A lysine on a β-strand, two places along from an isoleucine, puts a positive charge beside a hydrophobic patch on a CRM domain-containing protein from Sulfodiicoccus acidiphilus. This protein is the target, and the binder is a nanobody, numbered sequentially along its chain. All structures and changes in binding described here come from computation, not experiment.

Target sequence: MSVGKRGLTEGSLNEISKRLKREGILKVRMRVAVEDRERFAVDASRRLGAKLLEVRGNTFIVVRDEASTGRGKGSS

Starting nanobody: QVQLQESGGGLVQAGGSLRLSCAASGRTSSTDVVAWFRQTPGKEREFVAAISLSRNRALYADSVKGRLTISRGNAKNTVSLQMNVLKPDDTAVYYCAALVFTRGENKDYWGQGTQVTVSS

Folding the sequences together gives this model.
Amino acid sequence: MSVGKRGLTEGSLNEISKRLKREGILKVRMRVAVEDRERFAVDASRRLGAKLLEVRGNTFIVVRDEASTGRGKGSS
Amino acid sequence: QVQLQESGGGLVQAGGSLRLSCAASGRTSSTDVVAWFRQTPGKEREFVAAISLSRNRALYADSVKGRLTISRGNAKNTVSLQMNVLKPDDTAVYYCAALVFTRGENKDYWGQGTQVTVSS
Repeated sequence: MSVGKRGLTEGSLNEISKRLKREGILKVRMRVAVEDRERFAVDASRRLGAKLLEVRGNTFIVVRDEASTGRGKGSS
Repeated sequence: QVQLQESGGGLVQAGGSLRLSCAASGRTSSTDVVAWFRQTPGKEREFVAAISLSRNRALYADSVKGRLTISRGNAKNTVSLQMNVLKPDDTAVYYCAALVFTRGENKDYWGQGTQVTVSS
């Protein structure tokens, strides 16, 4: 799963969120040129309502977080 | 490509401890993450704990933080979940999952599950 030059658009956040709710764990590749990859990954995780496991190189790994979605409305 | 087998489940009294193990076989060298999820009847699987094998870093659900510890096991290609101060609410089938990232694709592999039952 990749994030393009525009970063975390509403469309890409929705796609990542849907896949994360289905799969539970997801590795996301950052295609943007960012000065602070850790900060980008932390912000992405917060906006996804997910827990951040790891930032490594141009990737970060997020895990579904039941508590952050309020009612756990994620399917499957 | 990756097969996972959980073990160590069983019946335990509240306040007790169990150690779950997840043994991986097959093409295990590409595995990035091993995680534990749990499921009770009528509910969706919920995240419990995960470990990044490349950085040896752990992450926990808030409901289990401080009571459960995920780590690499003593045997090769194993991951353990040490479960302390168990509560009836911890009763569930516990599943081990592996995330493999190969050629830019995420692939998830799941074990068959092991039952943990915590009696009061």

Each mutant is built on and compared with the parent sequence, meaning the best design so far. Changes always refer to nanobody residues.

## Position 54

Ser54Arg replaces a CDR2 serine that hydrogen-bonds to the target's Glu54 and Arg56. Predicted binding is essentially unchanged, so the parent stays. The arginine loses both bonds and lies against target Arg56, where added packing may offset that loss and the repulsion between like charges.

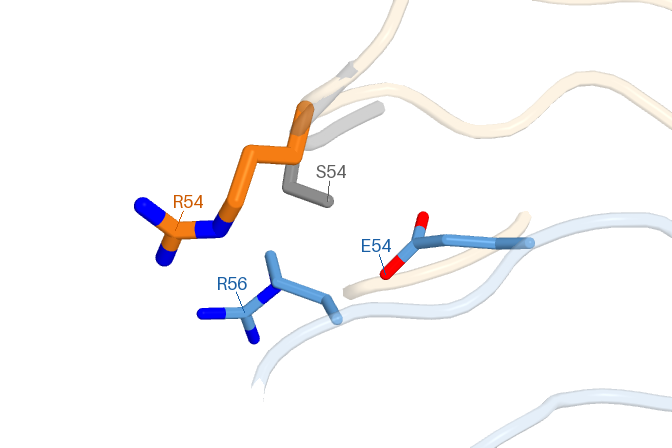
Ser54Arg near target Glu54 and Arg56, with the old side chain in gray, the new one in orange and target residues in blue. These views use one predicted model apiece and draw its polar contacts as dashes; only those that persist from model to model count as bonds in the text.

## Position 101

Phe101Glu puts an acid in place of a CDR3 ring that rests on the target's Lys27. The modelled interaction gets stronger, and this mutant becomes the parent. Glutamate still packs against that lysine and adds salt bridges to it and to target Arg29. A negative charge probably suits this basic pair better than a ring does.

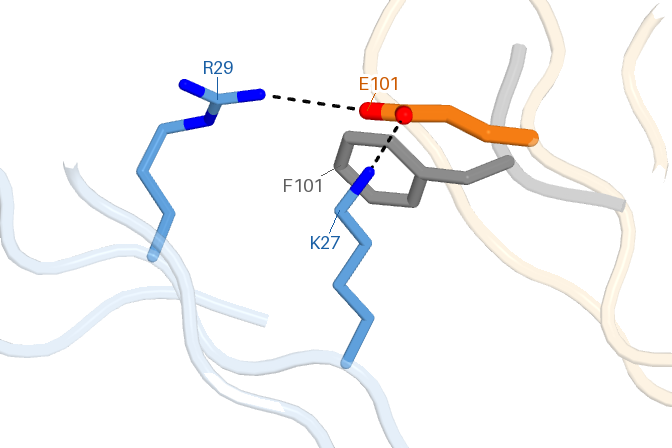
Phe101Glu beside target Lys27 and Arg29.

## Position 99

Leu99Phe enlarges a CDR3 residue touching the target's Ile25, Lys27 and Ile61. Predicted binding stays about level, and the change is not kept. Of these partners, phenylalanine retains only Ile25. Perhaps one broad hydrophobic contact is worth about as much as several smaller ones.

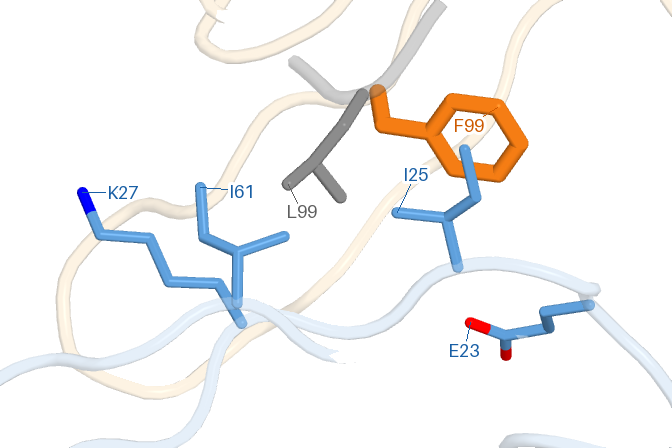
Leu99Phe with target Glu23, Ile25, Lys27 and Ile61.

## Positions 52 and 55

Ser52Asn+Arg55Ala alters two CDR2 residues. The serine packs against target Leu53 and hydrogen-bonds to target Glu54, while the arginine only grazes the same strand. The pair is predicted to destabilize the complex severely and is discarded. Asparagine keeps the bond to Glu54 but leaves Leu53, and alanine hardly reaches the target. Lost packing may contribute, though neither change can be blamed alone.

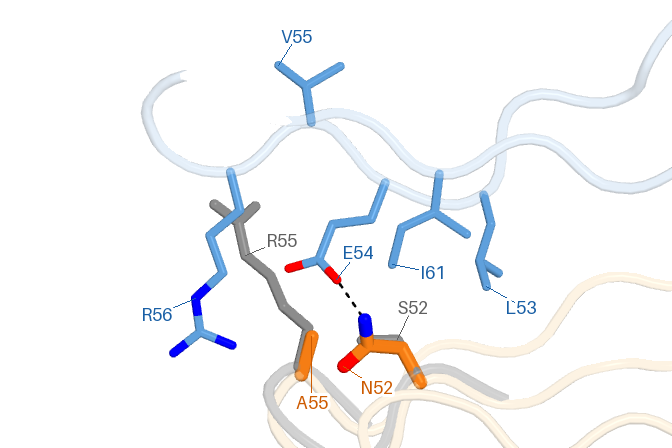
Ser52Asn+Arg55Ala facing target Leu53 through Arg56 and Ile61.

## Positions 33 and 35

Val33Tyr+Ala35Tyr places two rings in CDR1, where valine touches the target's Ile25, Leu53 and Ile61, and alanine touches its Ile25. Predicted binding is sharply reduced, so the parent stands. Neither tyrosine can be placed with confidence. One or both may be too bulky for this hydrophobic part of the interface.

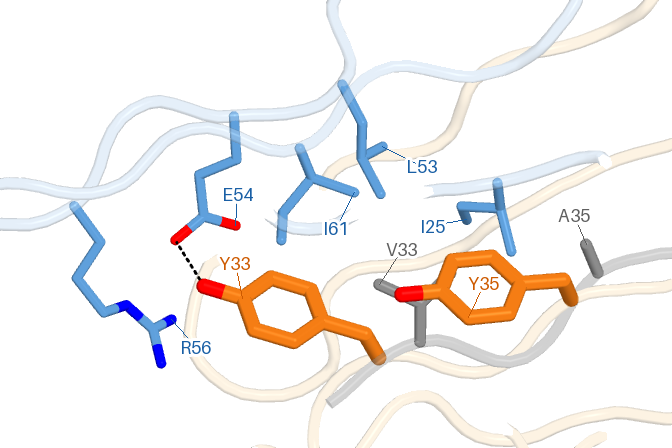
Val33Tyr+Ala35Tyr near target Ile25, Leu53, Glu54, Arg56 and Ile61.

## Positions 99 and 108

Leu99Phe+Asp108Arg revisits the leucine on target Ile25, Lys27 and Ile61 and reverses a CDR3 charge. The aspartate bonds to the backbone of target Ile25 but sits near the like-charged target Glu23. The combination is predicted to boost binding, and both changes enter the parent.

Arginine forms a salt bridge with Glu23 and hydrogen-bonds to the target backbone at Arg22 and Glu23, while phenylalanine rests on Ile25. Since Leu99Phe alone made little difference, turning repulsion into attraction is the likely source of the gain, although the two changes may cooperate.

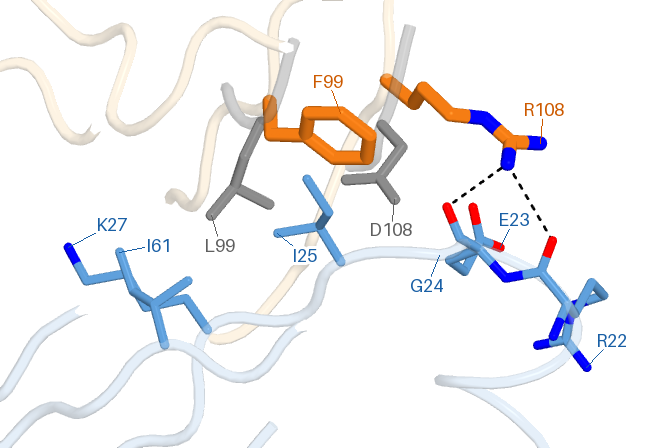
Leu99Phe+Asp108Arg with target Arg22 through Ile25, Lys27 and Ile61.

## Position 106

Asn106Asp charges a CDR3 residue that packs against target Leu26 and hydrogen-bonds to the backbone of target Lys27. The modelled interaction becomes much weaker, and asparagine stays. Aspartate merely brushes the target's Met1 and Lys27. It cannot donate a hydrogen bond as the amide can, and its charge is probably unwelcome beside the leucine.

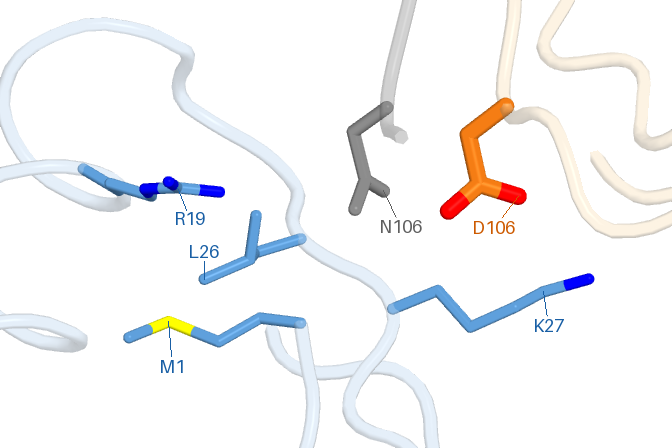
Asn106Asp near target Met1, Arg19, Leu26 and Lys27.

## Positions 54 and 106

Ser54Arg+Asn106Phe replaces the serine contacting target Glu54 and Arg56, and the asparagine contacting target Leu26 and Lys27. Predicted binding is improved, making this the new parent. Phenylalanine spreads across the target's Ile25, Leu26 and Lys27. Arginine again lies against target Arg56, which gains a salt bridge to the nanobody's Asp32. Ser54Arg was neutral in an earlier parent, so the ring's wider packing is the likelier cause, though it is not tested alone.

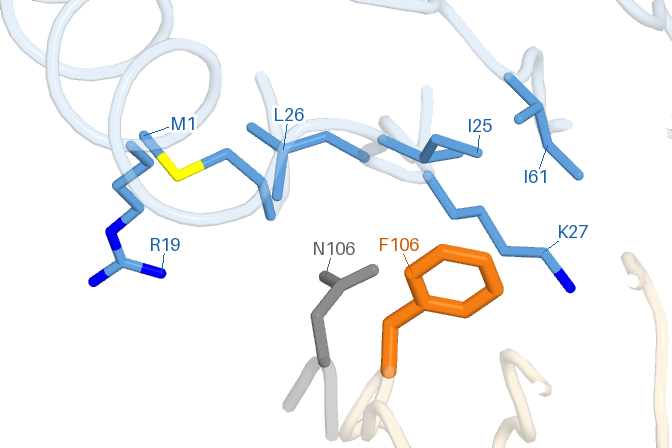
Asn106Phe with target Met1, Arg19, Ile25, Leu26, Lys27 and Ile61.

## Position 59

Leu59Phe changes a CDR2 leucine nestled against the target's Lys51, Leu53 and Val63. This is predicted to diminish binding greatly, and leucine is retained. The ring touches only Lys51, and the nanobody's Ser52 also loses contact with Leu53. A branched side chain seems to fit here where a larger, flat one does not.

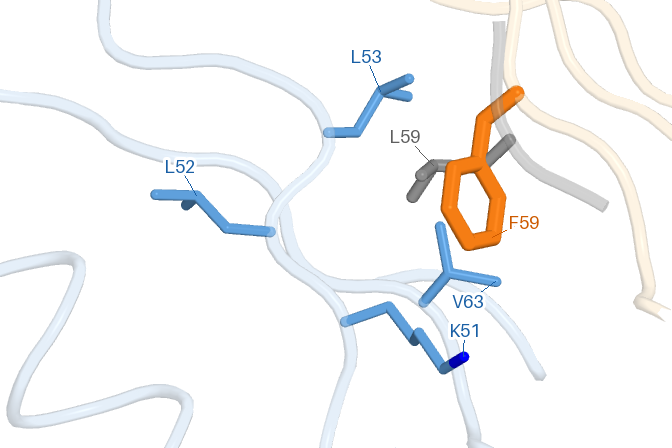
Leu59Phe beside target Lys51, Leu52, Leu53 and Val63.

## Positions 52 and 106

Ser52Phe+Phe106Tyr changes the serine at target Leu53 and Glu54, and adds a hydroxyl to the ring on target Ile25, Leu26 and Lys27. Predicted binding falls steeply, so neither is adopted. Phe52 packs against the target's Leu53, Glu54 and Ile61 but lacks the serine's hydrogen bond, while Tyr106 trades Leu26 for Ile61. The nanobody's Asp32 also loses its bridge to target Arg56. Crowding by either ring could be responsible.

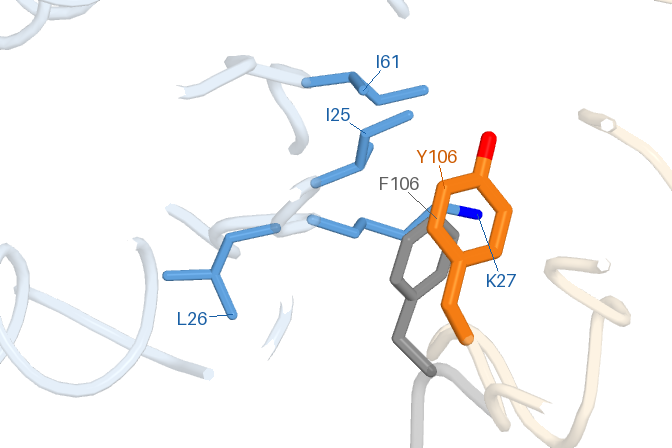
Phe106Tyr with target Ile25, Leu26, Lys27 and Ile61.

## Positions 32 and 101

Asp32Ser+Glu101His replaces two acids. Both form salt bridges with target Lys27, while the CDR1 aspartate also pairs with target Arg56 and the glutamate with target Arg29. The modelled complex is strongly destabilized, and the acids stay. Serine makes no lasting contact, and histidine offers only a hydrogen bond to Lys27. Losing the charge pairing probably explains the drop, though each acid's share is unknown.

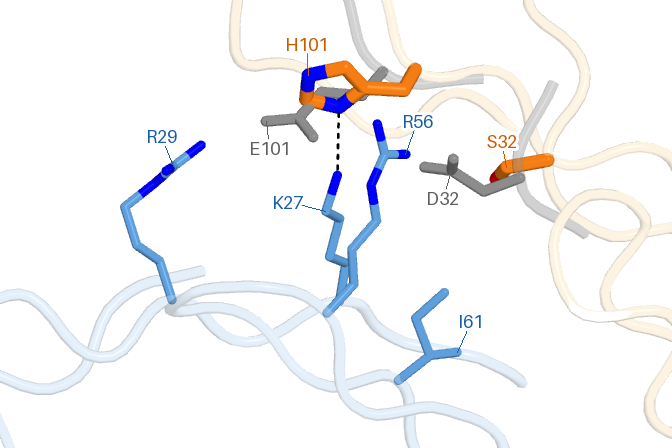
Asp32Ser+Glu101His near target Lys27, Arg29, Arg56 and Ile61.

## Position 108

Arg108Tyr swaps out the arginine that forms a salt bridge with target Glu23 and bonds to its backbone. The modelled interaction weakens markedly, leaving the parent in place. Tyrosine hydrogen-bonds to Glu23 and to the backbone of target Ile25, but has no charge. Together with the aspartate seen earlier, this suggests that the position needs a positive charge as well as hydrogen bonds.

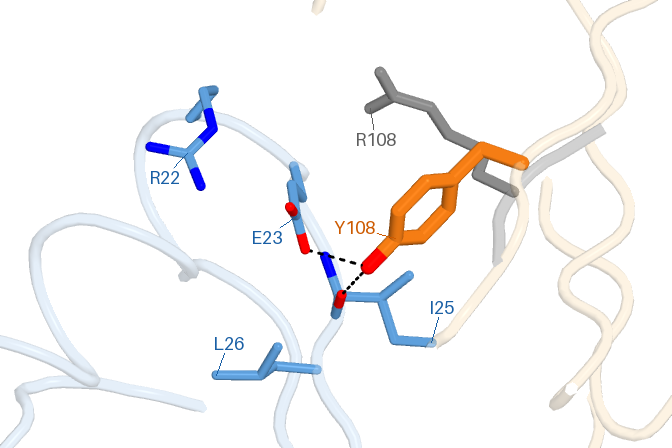
Arg108Tyr with target Arg22, Glu23, Ile25 and Leu26.

## Leucine at position 99

Phe99Leu restores the original residue in place of the ring on target Ile25. Predicted binding is reduced, so phenylalanine remains. Leucine regains the target's Lys27 and Ile61, but elsewhere the nanobody's Asp32 loses target Arg56 and its framework Phe47 loses target Glu66. The two residues were about equal earlier, so the ring's advantage seems to depend on the other changes now present.

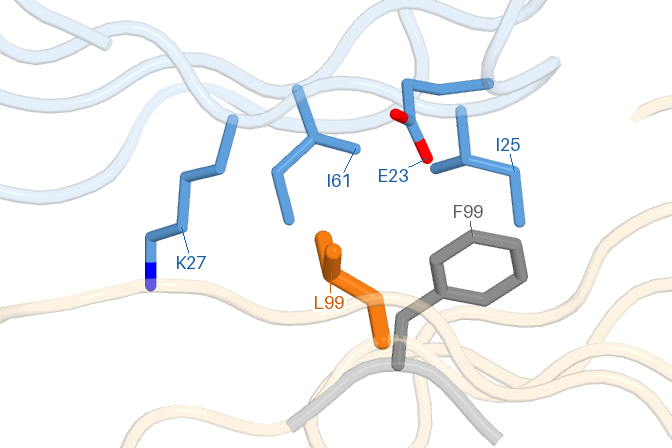
Phe99Leu with target Glu23, Ile25, Lys27 and Ile61.

## Aspartate at position 99

Phe99Asp substitutes a short acid for the ring packed against target Ile25. A large loss of binding is predicted, and the mutant is set aside. Aspartate scarcely meets the isoleucine. The change probably both removes hydrophobic packing and puts a charge where it is poorly solvated.

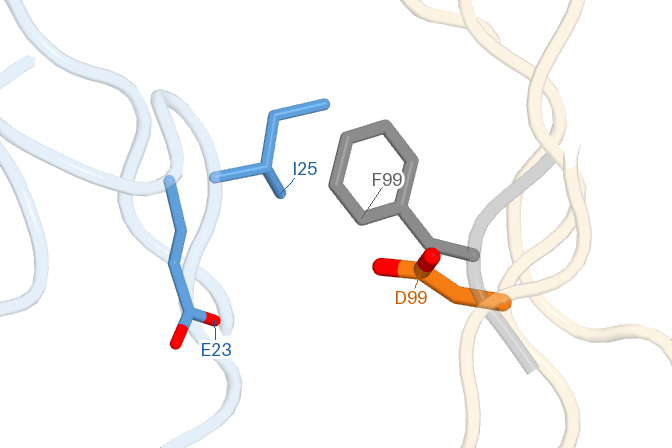
Phe99Asp near target Glu23 and Ile25.

## Tyrosine at 54 and valine at 106

Arg54Tyr+Phe106Val replaces the arginine lying on target Arg56 and the ring spanning target Ile25, Leu26 and Lys27. Predicted binding is greatly reduced, and the parent is kept. Tyrosine packs against the target's Glu54 and Arg56, while valine reaches only Lys27. The nanobody's Arg55 also loses its hydrogen bond to the backbone of target Val55. Lost hydrophobic coverage is a plausible cause, but disturbance of CDR2 could matter too.

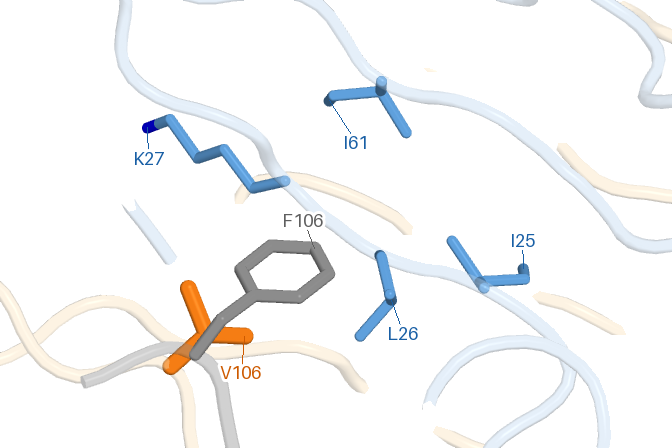
Phe106Val with target Ile25, Leu26, Lys27 and Ile61.

## Serine at position 99

Phe99Ser exchanges the ring on target Ile25 for a small, uncharged polar group. The modelled interaction gets far weaker, and the change is dropped. Like aspartate, serine makes almost no contact with the isoleucine. This suggests that losing hydrophobic bulk is costly here even when no charge is introduced.

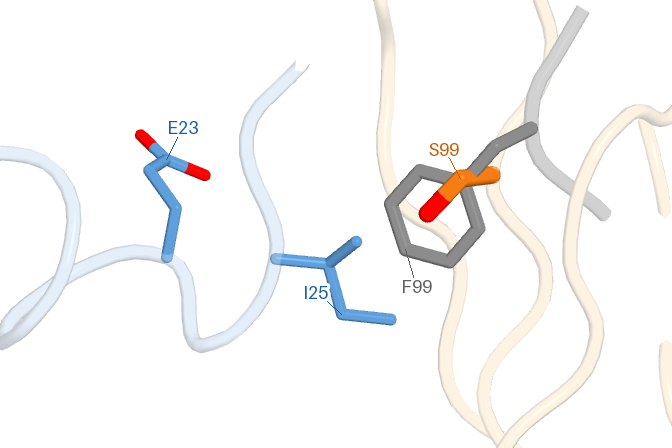
Phe99Ser near target Glu23 and Ile25.

## What this target wants

The best design carries Ser54Arg+Leu99Phe+Phe101Glu+Asn106Phe+Asp108Arg. Its interface is modelled with confidence, and its predicted binding is much stronger than that of the starting nanobody.

Final nanobody: QVQLQESGGGLVQAGGSLRLSCAASGRTSSTDVVAWFRQTPGKEREFVAAISLRRNRALYADSVKGRLTISRGNAKNTVSLQMNVLKPDDTAVYYCAAFVETRGEFKRYWGQGTQVTVSS

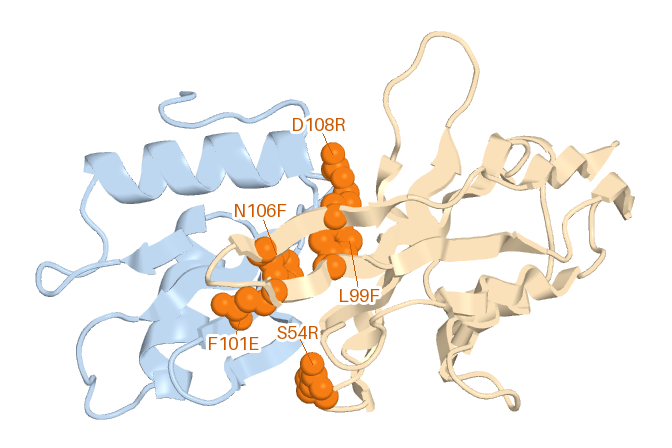
The final complex, with the target in pale blue, the nanobody in pale orange and side chains that differ from the start as orange spheres.

The predictions favor hydrophobic packing flanked by matched charges. On the nanobody, phenylalanines at 99 and 106 cover the target's Ile25 to Lys27, while the smaller Val33 and Leu59 fit around its Leu53, Ile61 and Val63. Acids at nanobody positions 32 and 101 answer the target's Lys27, Arg29 and Arg56, and arginine at 108 answers its Glu23. Serine at 52 appears worth keeping, though it was only changed in pairs, whereas 54 accepts serine or arginine.

The predictions disfavor small polar residues at 99, an acid at 106, loss of the positive charge at 108, and removal of both acids at 32 and 101. They also argue against a ring at 59 or tyrosines at both 33 and 35, where extra bulk seems to spoil the fit.